# Mutations in a nanobody directed at a DUF5082 family protein

A phenylalanine, flanked by two tyrosines, projected from the helical site on the target, a DUF5082 family protein from Bacillaceae. All structures and outcomes described here were predicted by a model, and real binding may differ.

Target sequence: MRPLSYYLSFLQSALAEKKEQLKRLKSCEAELDGLQNELNQNQKLAKDPELTSKTWKGTLSNQFEEVREALSFSYKHISHNQLNSVLTSIENKIEEIKAEIQSLESNIAAETARIEREKREEREERAE

Starting nanobody: QVQLVESGGGLVQAGGSLRLSCTASGYISGIIFMAWYRQAPGKERELVAAITTGGSTFYADSVKGRFTISRDNTKNTVSLQMDSLKPEDTAVYYCNAQQPDLSRGPLEDFWGQGTQVTVSS

Backbone model:
């Protein structure tokens, strides 16, 4: 006869591990969302102030605008292309862990019910 | 859907060592943990050791301190190092893996064909 608590205890440990992983991933996602917001703010700052040919000499204004455009493109690439890819991977992993948690909870409920059924059957056999 | 292949069984003298290995392949949606079970003739199949993806382990009392379970999550491989083997360890050893159902139902169980371990006195 299997000890009543060993498998159930293992399932509960696995559930606790998955719940901690989920918490850590959600925290990581929140930090990366914050970083993306900071990069988007800095992209806006890189576009300000707007320069016109009236405020600078033509050649110098063109060189400044080229640097500003390159900086704005770099922020957009990091913010939208690289960080979105990482965030999407994290979101997919979060959904996977949620599914694992649901399955573990179902198995814990089933094992708990099995243990209670076996205890009831043992009491009935002794009473006979 | 998931195939488990064991290796490493055989005949060994009491006090000796064996290392079992098991690799999962096929439709792997996310193995939660892997385990080793054993079944001696005339006895029920029993859990020997299990390990989660996070590295938490469980051992039956009869093997604690003698057996060590480990896994390589990148290869979906689990190993069982069996030291200080006793004749009572003689059994068919089965690899087990559990993963979520595609419909997010209860965990699905998958079993290997088993590998014979025989410990002679």
């Amino acid at each position: 006869m299997r000890p009543l608590s060993y498998y159930l205890s293992f399932l509960q440990s696995a559930l606790a591990e998955k719940k901690e992983q989920l918490k850590r991933l959600k925290s990581c996602e929140a930090e990366l969302d914050g970083l993306q917001n900071e990069l988007n703010q800095n992209q806006k700052l890189a576009k300000d102030p707007e320069l016109t040919s009236k405020t600078w000499k033509g050649t110098l204004s063109n060189q400044f605008e080229e640097v500003r455009e390159a900086l704005s493109f770099s922020y957009k690439h990091i913010s939208h292309n690289q960080l979105n890819s990482v965030l999407t991977s994290i979101e997919n992993k979060i959904e996977e862990i949620k599914a694992e948690i649901q399955s573990l909870e179902s198995n814990i409920a089933a094992e708990t019910a099995r243990i209670e059924r076996e205890k009831r059957e043992e009491r009935e056999e002794r009473a006979e | 859907q998931v195939q488990l292949v064991e290796s490493g069984g055989g005949l060994v003298q009491a006090g000796g060592s064996l290392r079992l290995s098991c690799t999962a392949s096929g439709y792997i949606s996310g193995i939660i943990f892997m385990a080793w079970y054993r079944q001696a003739p005339g006895k029920e199949r029993e859990l020997v050791a299990a390990i989660t993806t996070g590295g938490s382990t469980f051992y039956a009392d009869s093997v604690k301190g003698r057996f060590t379970i480990s896994r390589d999550n990148t290869k979906n491989t689990v190993s069982l190092q069996m030291d200080s083997l006793k004749p009572e360890d003689t059994a068919v050893y089965y690899c087990n893996a559990q993963q979520p159902d595609l419909s997010r139902g209860p965990l699905e169980d998958f079993w290997g064909q088993g590998t014979q371990v025989t410990v002679s006195s």

Numbering is sequential along each chain, and residues belong to the nanobody unless assigned to the target. Initially, CDR1 and CDR2 met that phenylalanine, target Phe10, while CDR3 lay along target Glu95 to Asn107. Each trial modified the best design so far, termed the reference.

## Trial 1: I32L

Ile32 in CDR1 rested against target Glu100 and Leu104. The I32L mutation was predicted to weaken binding and was discarded. The variant could not be placed reliably, suggesting that the branching of this side chain mattered as well as its hydrophobicity.

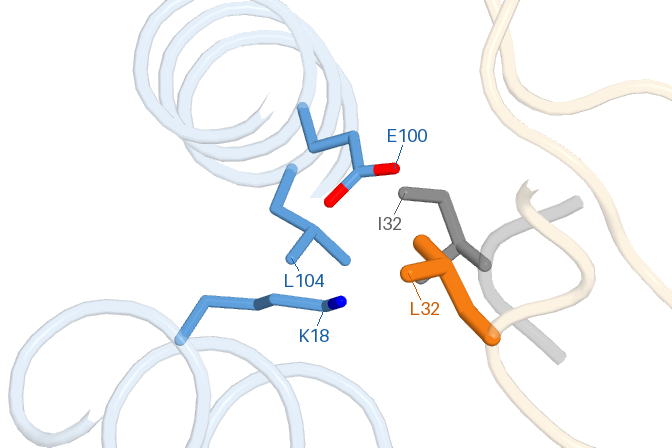
I32L is shown with the old side chain gray, the new one orange, and target Lys18, Glu100 and Leu104 blue. The close-ups each come from a single predicted structure, whose polar contacts are dashed; the text counts only contacts that most of the models share.

## Trial 2: S56F and P106Y

Ser56 in CDR2 hydrogen-bonded to target Glu17, and Pro106 in CDR3 touched target Ser106. Making both aromatic gave a predicted loss, and the reference stood. No dependable binding geometry emerged, and neither mutation could be blamed individually.

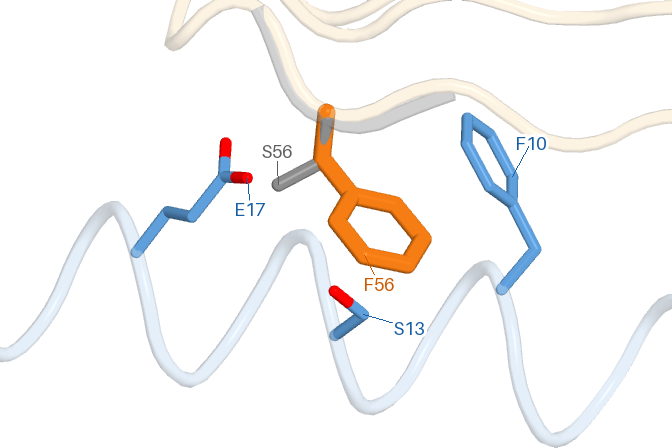
S56F is overlaid on the earlier pose beside target Phe10, Ser13 and Glu17.

## Trial 3: S56E

S56E alone replaced the serine bonded to target Glu17. It was expected to enhance affinity and entered the reference. Glu56 lay against target Phe10, and framework Tyr37 gained a hydrogen bond to target Tyr6, while packing contacts with target Leu11, Ala14 and Glu100 were lost. The benefit may have come from a resettling of the interface.

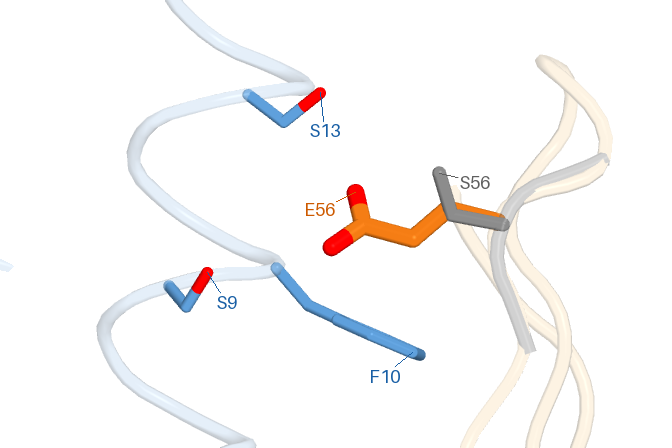
S56E appears near target Ser9, Phe10 and Ser13, with the old binder overlaid on the new pose.

## Trial 4: A50L and P106V

A50L enlarged a CDR2 residue touching target Phe10, while P106V replaced a proline now only grazing target Ser103, Ser106 and Asn107. The pair was predicted to destabilize the complex greatly and was dropped. Its placement was uncertain, leaving both crowding at position 50 and an altered CDR3 shape as possible causes.

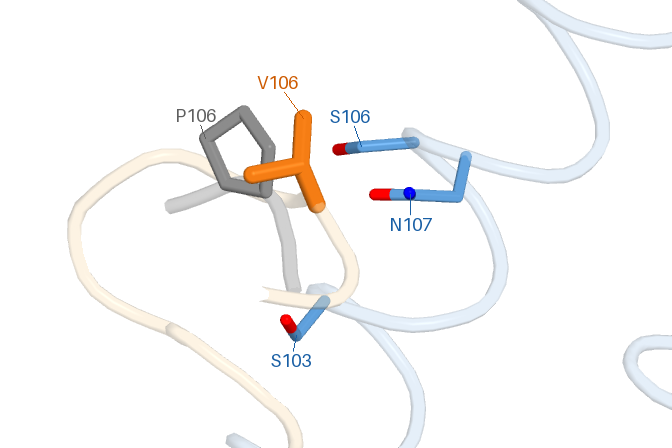
P106V is overlaid on the earlier pose beside target Ser103, Ser106 and Asn107.

## Trial 5: L107T

Leu107 in CDR3 nestled against target Ser103, Leu104 and Asn107, its backbone hydrogen-bonding to the serine and asparagine. L107T brought a large predicted loss and was not kept. No reliable pose resulted; the shorter, more polar threonine probably could not reproduce leucine's packing.

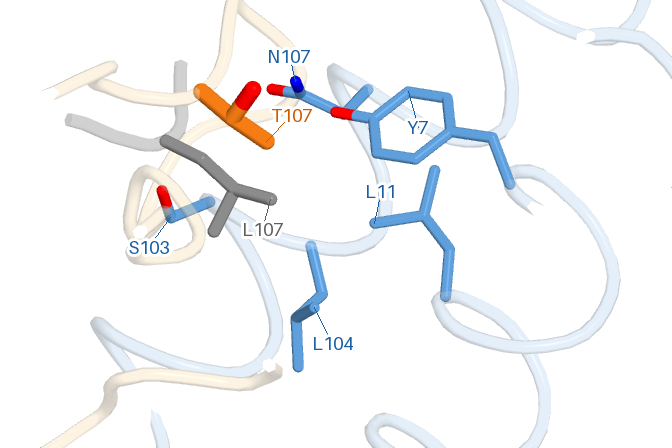
L107T is overlaid on the earlier pose among target Tyr7, Leu11, Ser103, Leu104 and Asn107.

## Trial 6: P106R

P106R changed only the proline that brushed target Ser103, Ser106 and Asn107. Binding was predicted to weaken sharply, so proline stayed. The variant had no well-defined placement. Since every variant lacking Pro106 fared worse, its ring may have shaped the loop despite making little contact.

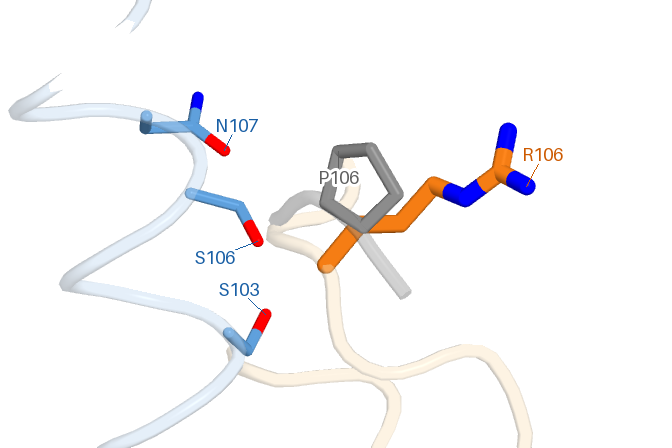
P106R is overlaid on the earlier pose near target Ser103, Ser106 and Asn107.

## Trial 7: F33I

Phe33 in CDR1 contacted target Tyr7 and Phe10. F33I yielded a predicted gain and was carried forward. Ile33 kept only the contact with target Phe10, while Ile32, framework Leu47 and Thr52 picked up target Glu100, Tyr7 and Ala14, respectively. Hydrogen bonds to target Tyr6 and Tyr7 disappeared, as did Leu47's contact with the former. The smaller side chain perhaps let its neighbours settle closer.

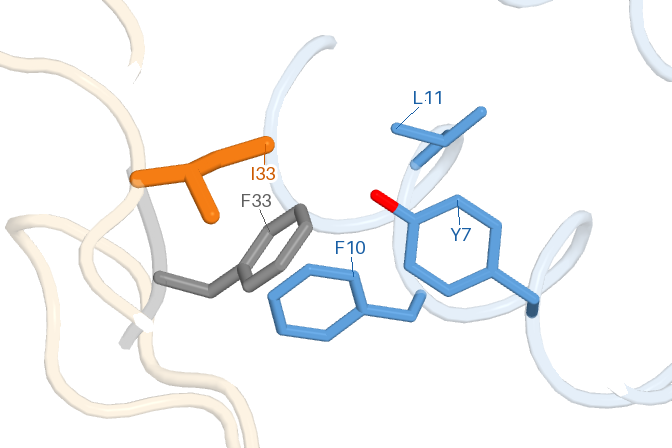
F33I is shown with target Tyr7, Phe10 and Leu11.

## Trial 8: E56S and G105P

Glu56, by now against target Ser13, reverted to serine, and Gly105, whose backbone hydrogen-bonded to target Ser103, became proline. Together they were predicted to stabilize the complex, and both were retained. Ser56 regained its bond to target Glu17 and Pro105 preserved the backbone bond, although Arg104 lost its salt bridge to target Glu95 and its packing against target Ala99 and Gln102. Proline may have stiffened CDR3, but its contribution was not isolated.

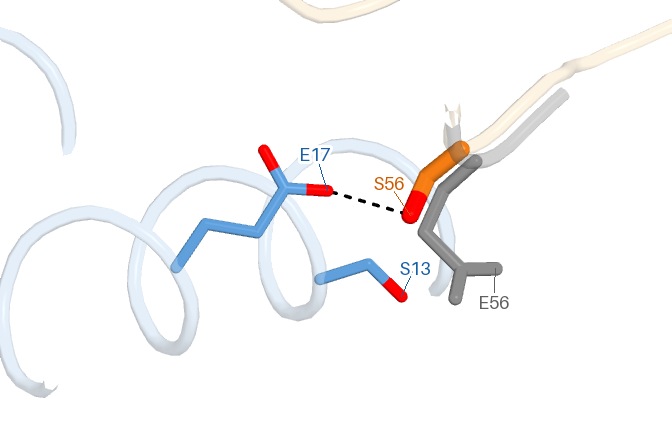
E56S is shown with target Ser13 and Glu17.

## Trial 9: S56Y

S56Y exchanged the restored partner of target Glu17 for tyrosine. This was expected to reduce affinity, and serine remained. Tyr56 leaned on target Ser13 and Glu17 without the hydrogen bond, and Pro100 reached target Ala99. In this background, the added packing apparently did not compensate for the missing bond.

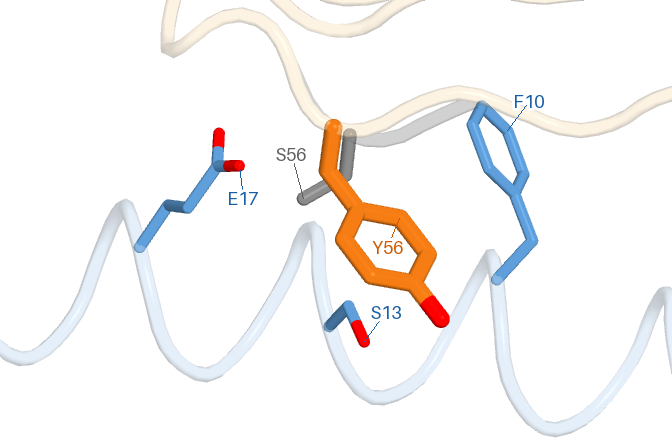
S56Y is shown with target Phe10, Ser13 and Glu17.

## Trial 10: G30N, T52S and P100A

One residue changed in each CDR. Gly30 skimmed target Glu100, Pro100 packed against it, and Thr52 touched target Phe10 and Ala14 while hydrogen-bonding to target Glu17. The combination was predicted to strengthen binding and became the reference. Asn30 packed against and hydrogen-bonded to target Glu100, while Ser52 and Ala100 kept their predecessors' contacts. Ser56 also met target Phe10, and Leu102 met target Ala99. The new hydrogen bond plausibly helped, though no single mutation could be credited.

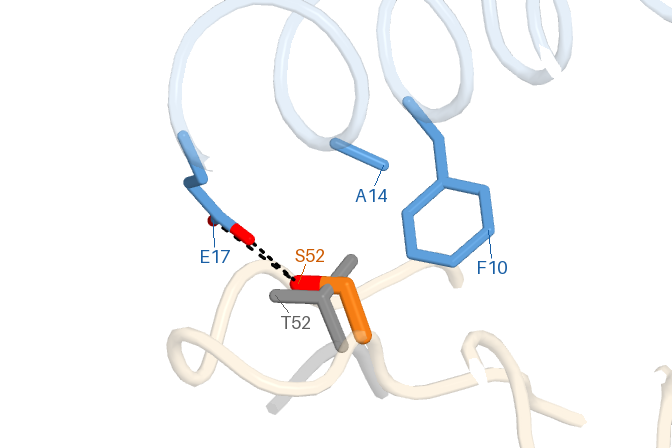
T52S is shown with target Phe10, Ala14 and Glu17.

## Trial 11: A50F

A50F added a ring to the methyl group facing target Phe10. The predicted loss was large, and alanine was retained. Phe50 contacted target Tyr7 and Phe10, and Gln98 and Pro105 gained contacts. However, Asn30 lost its bond to target Glu100, and Leu47 and Ser52 parted from target Tyr7 and Ala14, respectively. Bulk here probably displaced the surrounding interface, consistent with the earlier variant containing A50L.

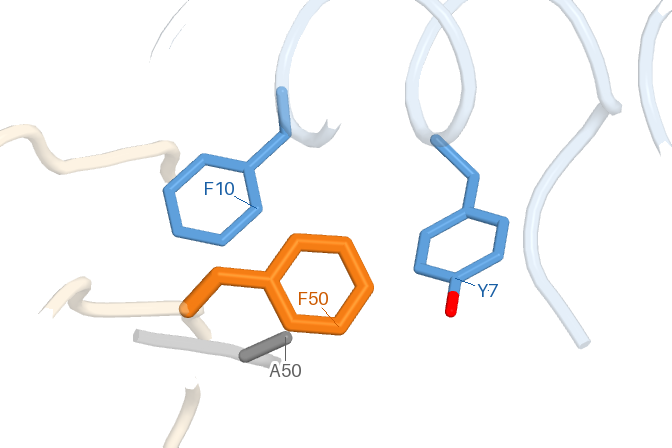
A50F is shown with target Tyr7 and Phe10.

## Trial 12: F58L

Phe58 in CDR2 lay against target Tyr6, Tyr7 and Phe10. F58L left predicted binding essentially unchanged and was not adopted. Leu58 reached all three rings, Leu47 touched target Arg2, and Gln98 hydrogen-bonded to target Tyr7. Aromaticity at position 58 thus seemed dispensable.

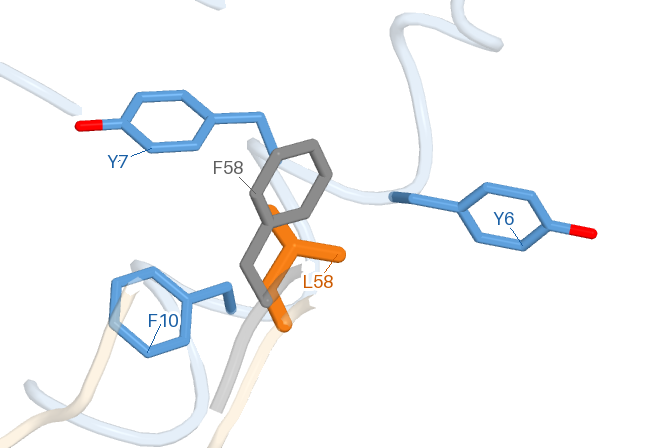
F58L is shown with target Tyr6, Tyr7 and Phe10.

## Trial 13: F58V

F58V further shortened the side chain facing those three rings. Expected affinity was again similar, and Phe58 stayed. Val58 touched only target Tyr6 and Phe10, while Gln98 bonded to target Tyr7, possibly offsetting the reduced packing.

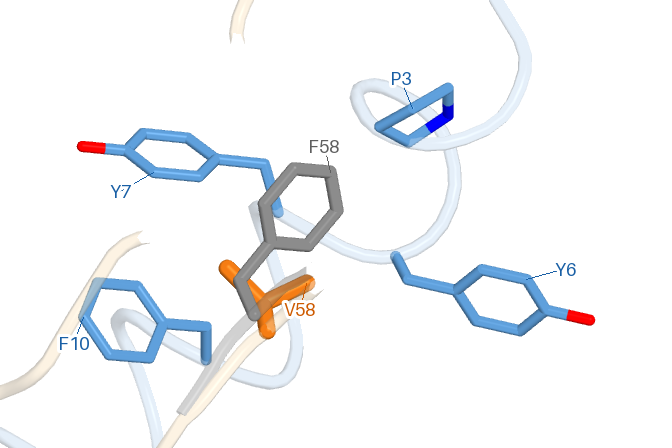
F58V is shown with target Pro3, Tyr6, Tyr7 and Phe10.

## Trial 14: I51T and P105H

I51T altered a CDR2 residue scarcely reaching target Phe10, and P105H replaced the proline whose backbone bonded to target Ser103. The pair was predicted to be roughly neutral, leaving the reference intact. Thr51 remained peripheral, His105 traded the backbone bond for packing against target Gln102, and Leu102 left target Ala99. These changes may have balanced out.

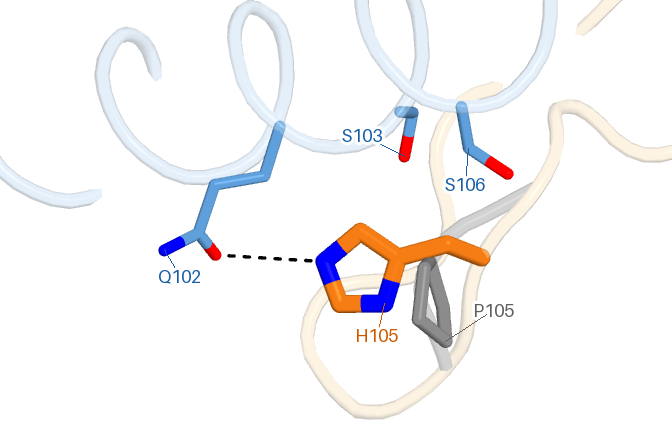
P105H is shown with target Gln102, Ser103 and Ser106.

## Trial 15: A50L, S52D and L102E

Ala50 touched target Phe10, Ser52 engaged target Phe10, Ala14 and Glu17, and Leu102 rested on target Ala99. Introducing A50L, S52D and L102E was expected to reduce affinity severely, and none was kept. The complex could not be modelled confidently. Crowding at position 50 or repulsion between Asp52 and target Glu17 was plausible, but the three effects were inseparable.

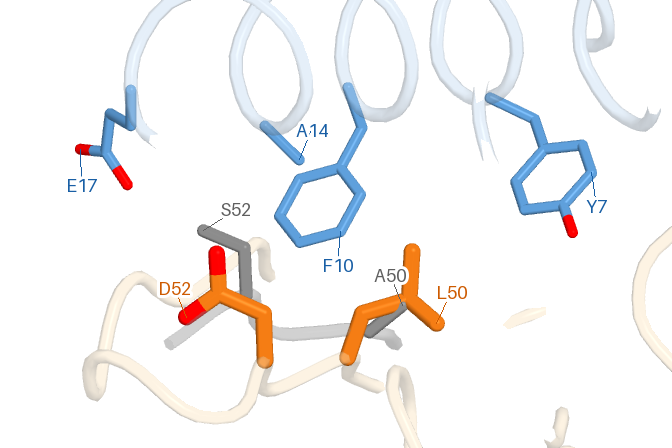
S52D and A50L are overlaid on the earlier pose beside target Tyr7, Phe10, Ala14 and Glu17.

## The resulting design

The best design came from trial 10 and was predicted to bind far more strongly than the starting nanobody. It carried G30N, F33I, T52S, P100A and G105P, with position 56 back at serine.

Final sequence: QVQLVESGGGLVQAGGSLRLSCTASGYISNIIIMAWYRQAPGKERELVAAISTGGSTFYADSVKGRFTISRDNTKNTVSLQMDSLKPEDTAVYYCNAQQADLSRPPLEDFWGQGTQVTVSS

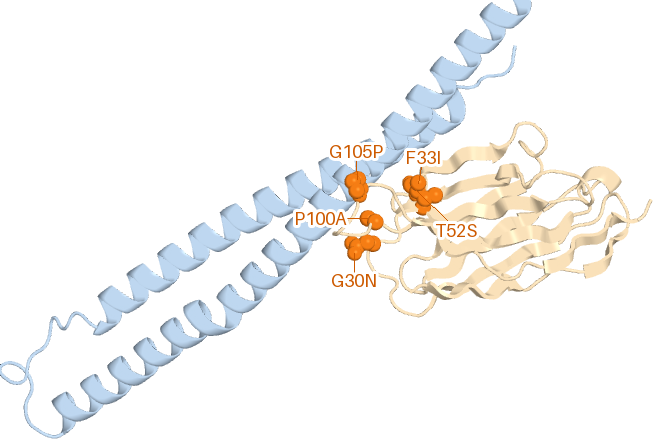
The final complex is shown with the target pale blue, the binder pale orange, and side chains differing from the start as orange spheres.

## What the predictions favored

Around target Phe10, the predictions favored compact hydrophobic packing from Ile33 and a small Ala50, while position 58 accepted phenylalanine, leucine or valine. In the best design, neutral hydrogen-bond donors met the target's acids: Ser52 and Ser56 at target Glu17, and Asn30 at target Glu100. Along target Glu100 to Asn107, the preferred arrangement combined hydrophobic Ile32 and Leu107 with a Pro105–Pro106 segment and backbone hydrogen bonds from positions 105 and 107.

The predictions disfavored bulk at position 50, aromatic rings at 56, leucine at 32, threonine at 107 and replacement of Pro106. An acid at 52 was also suspect, although it was never tested alone.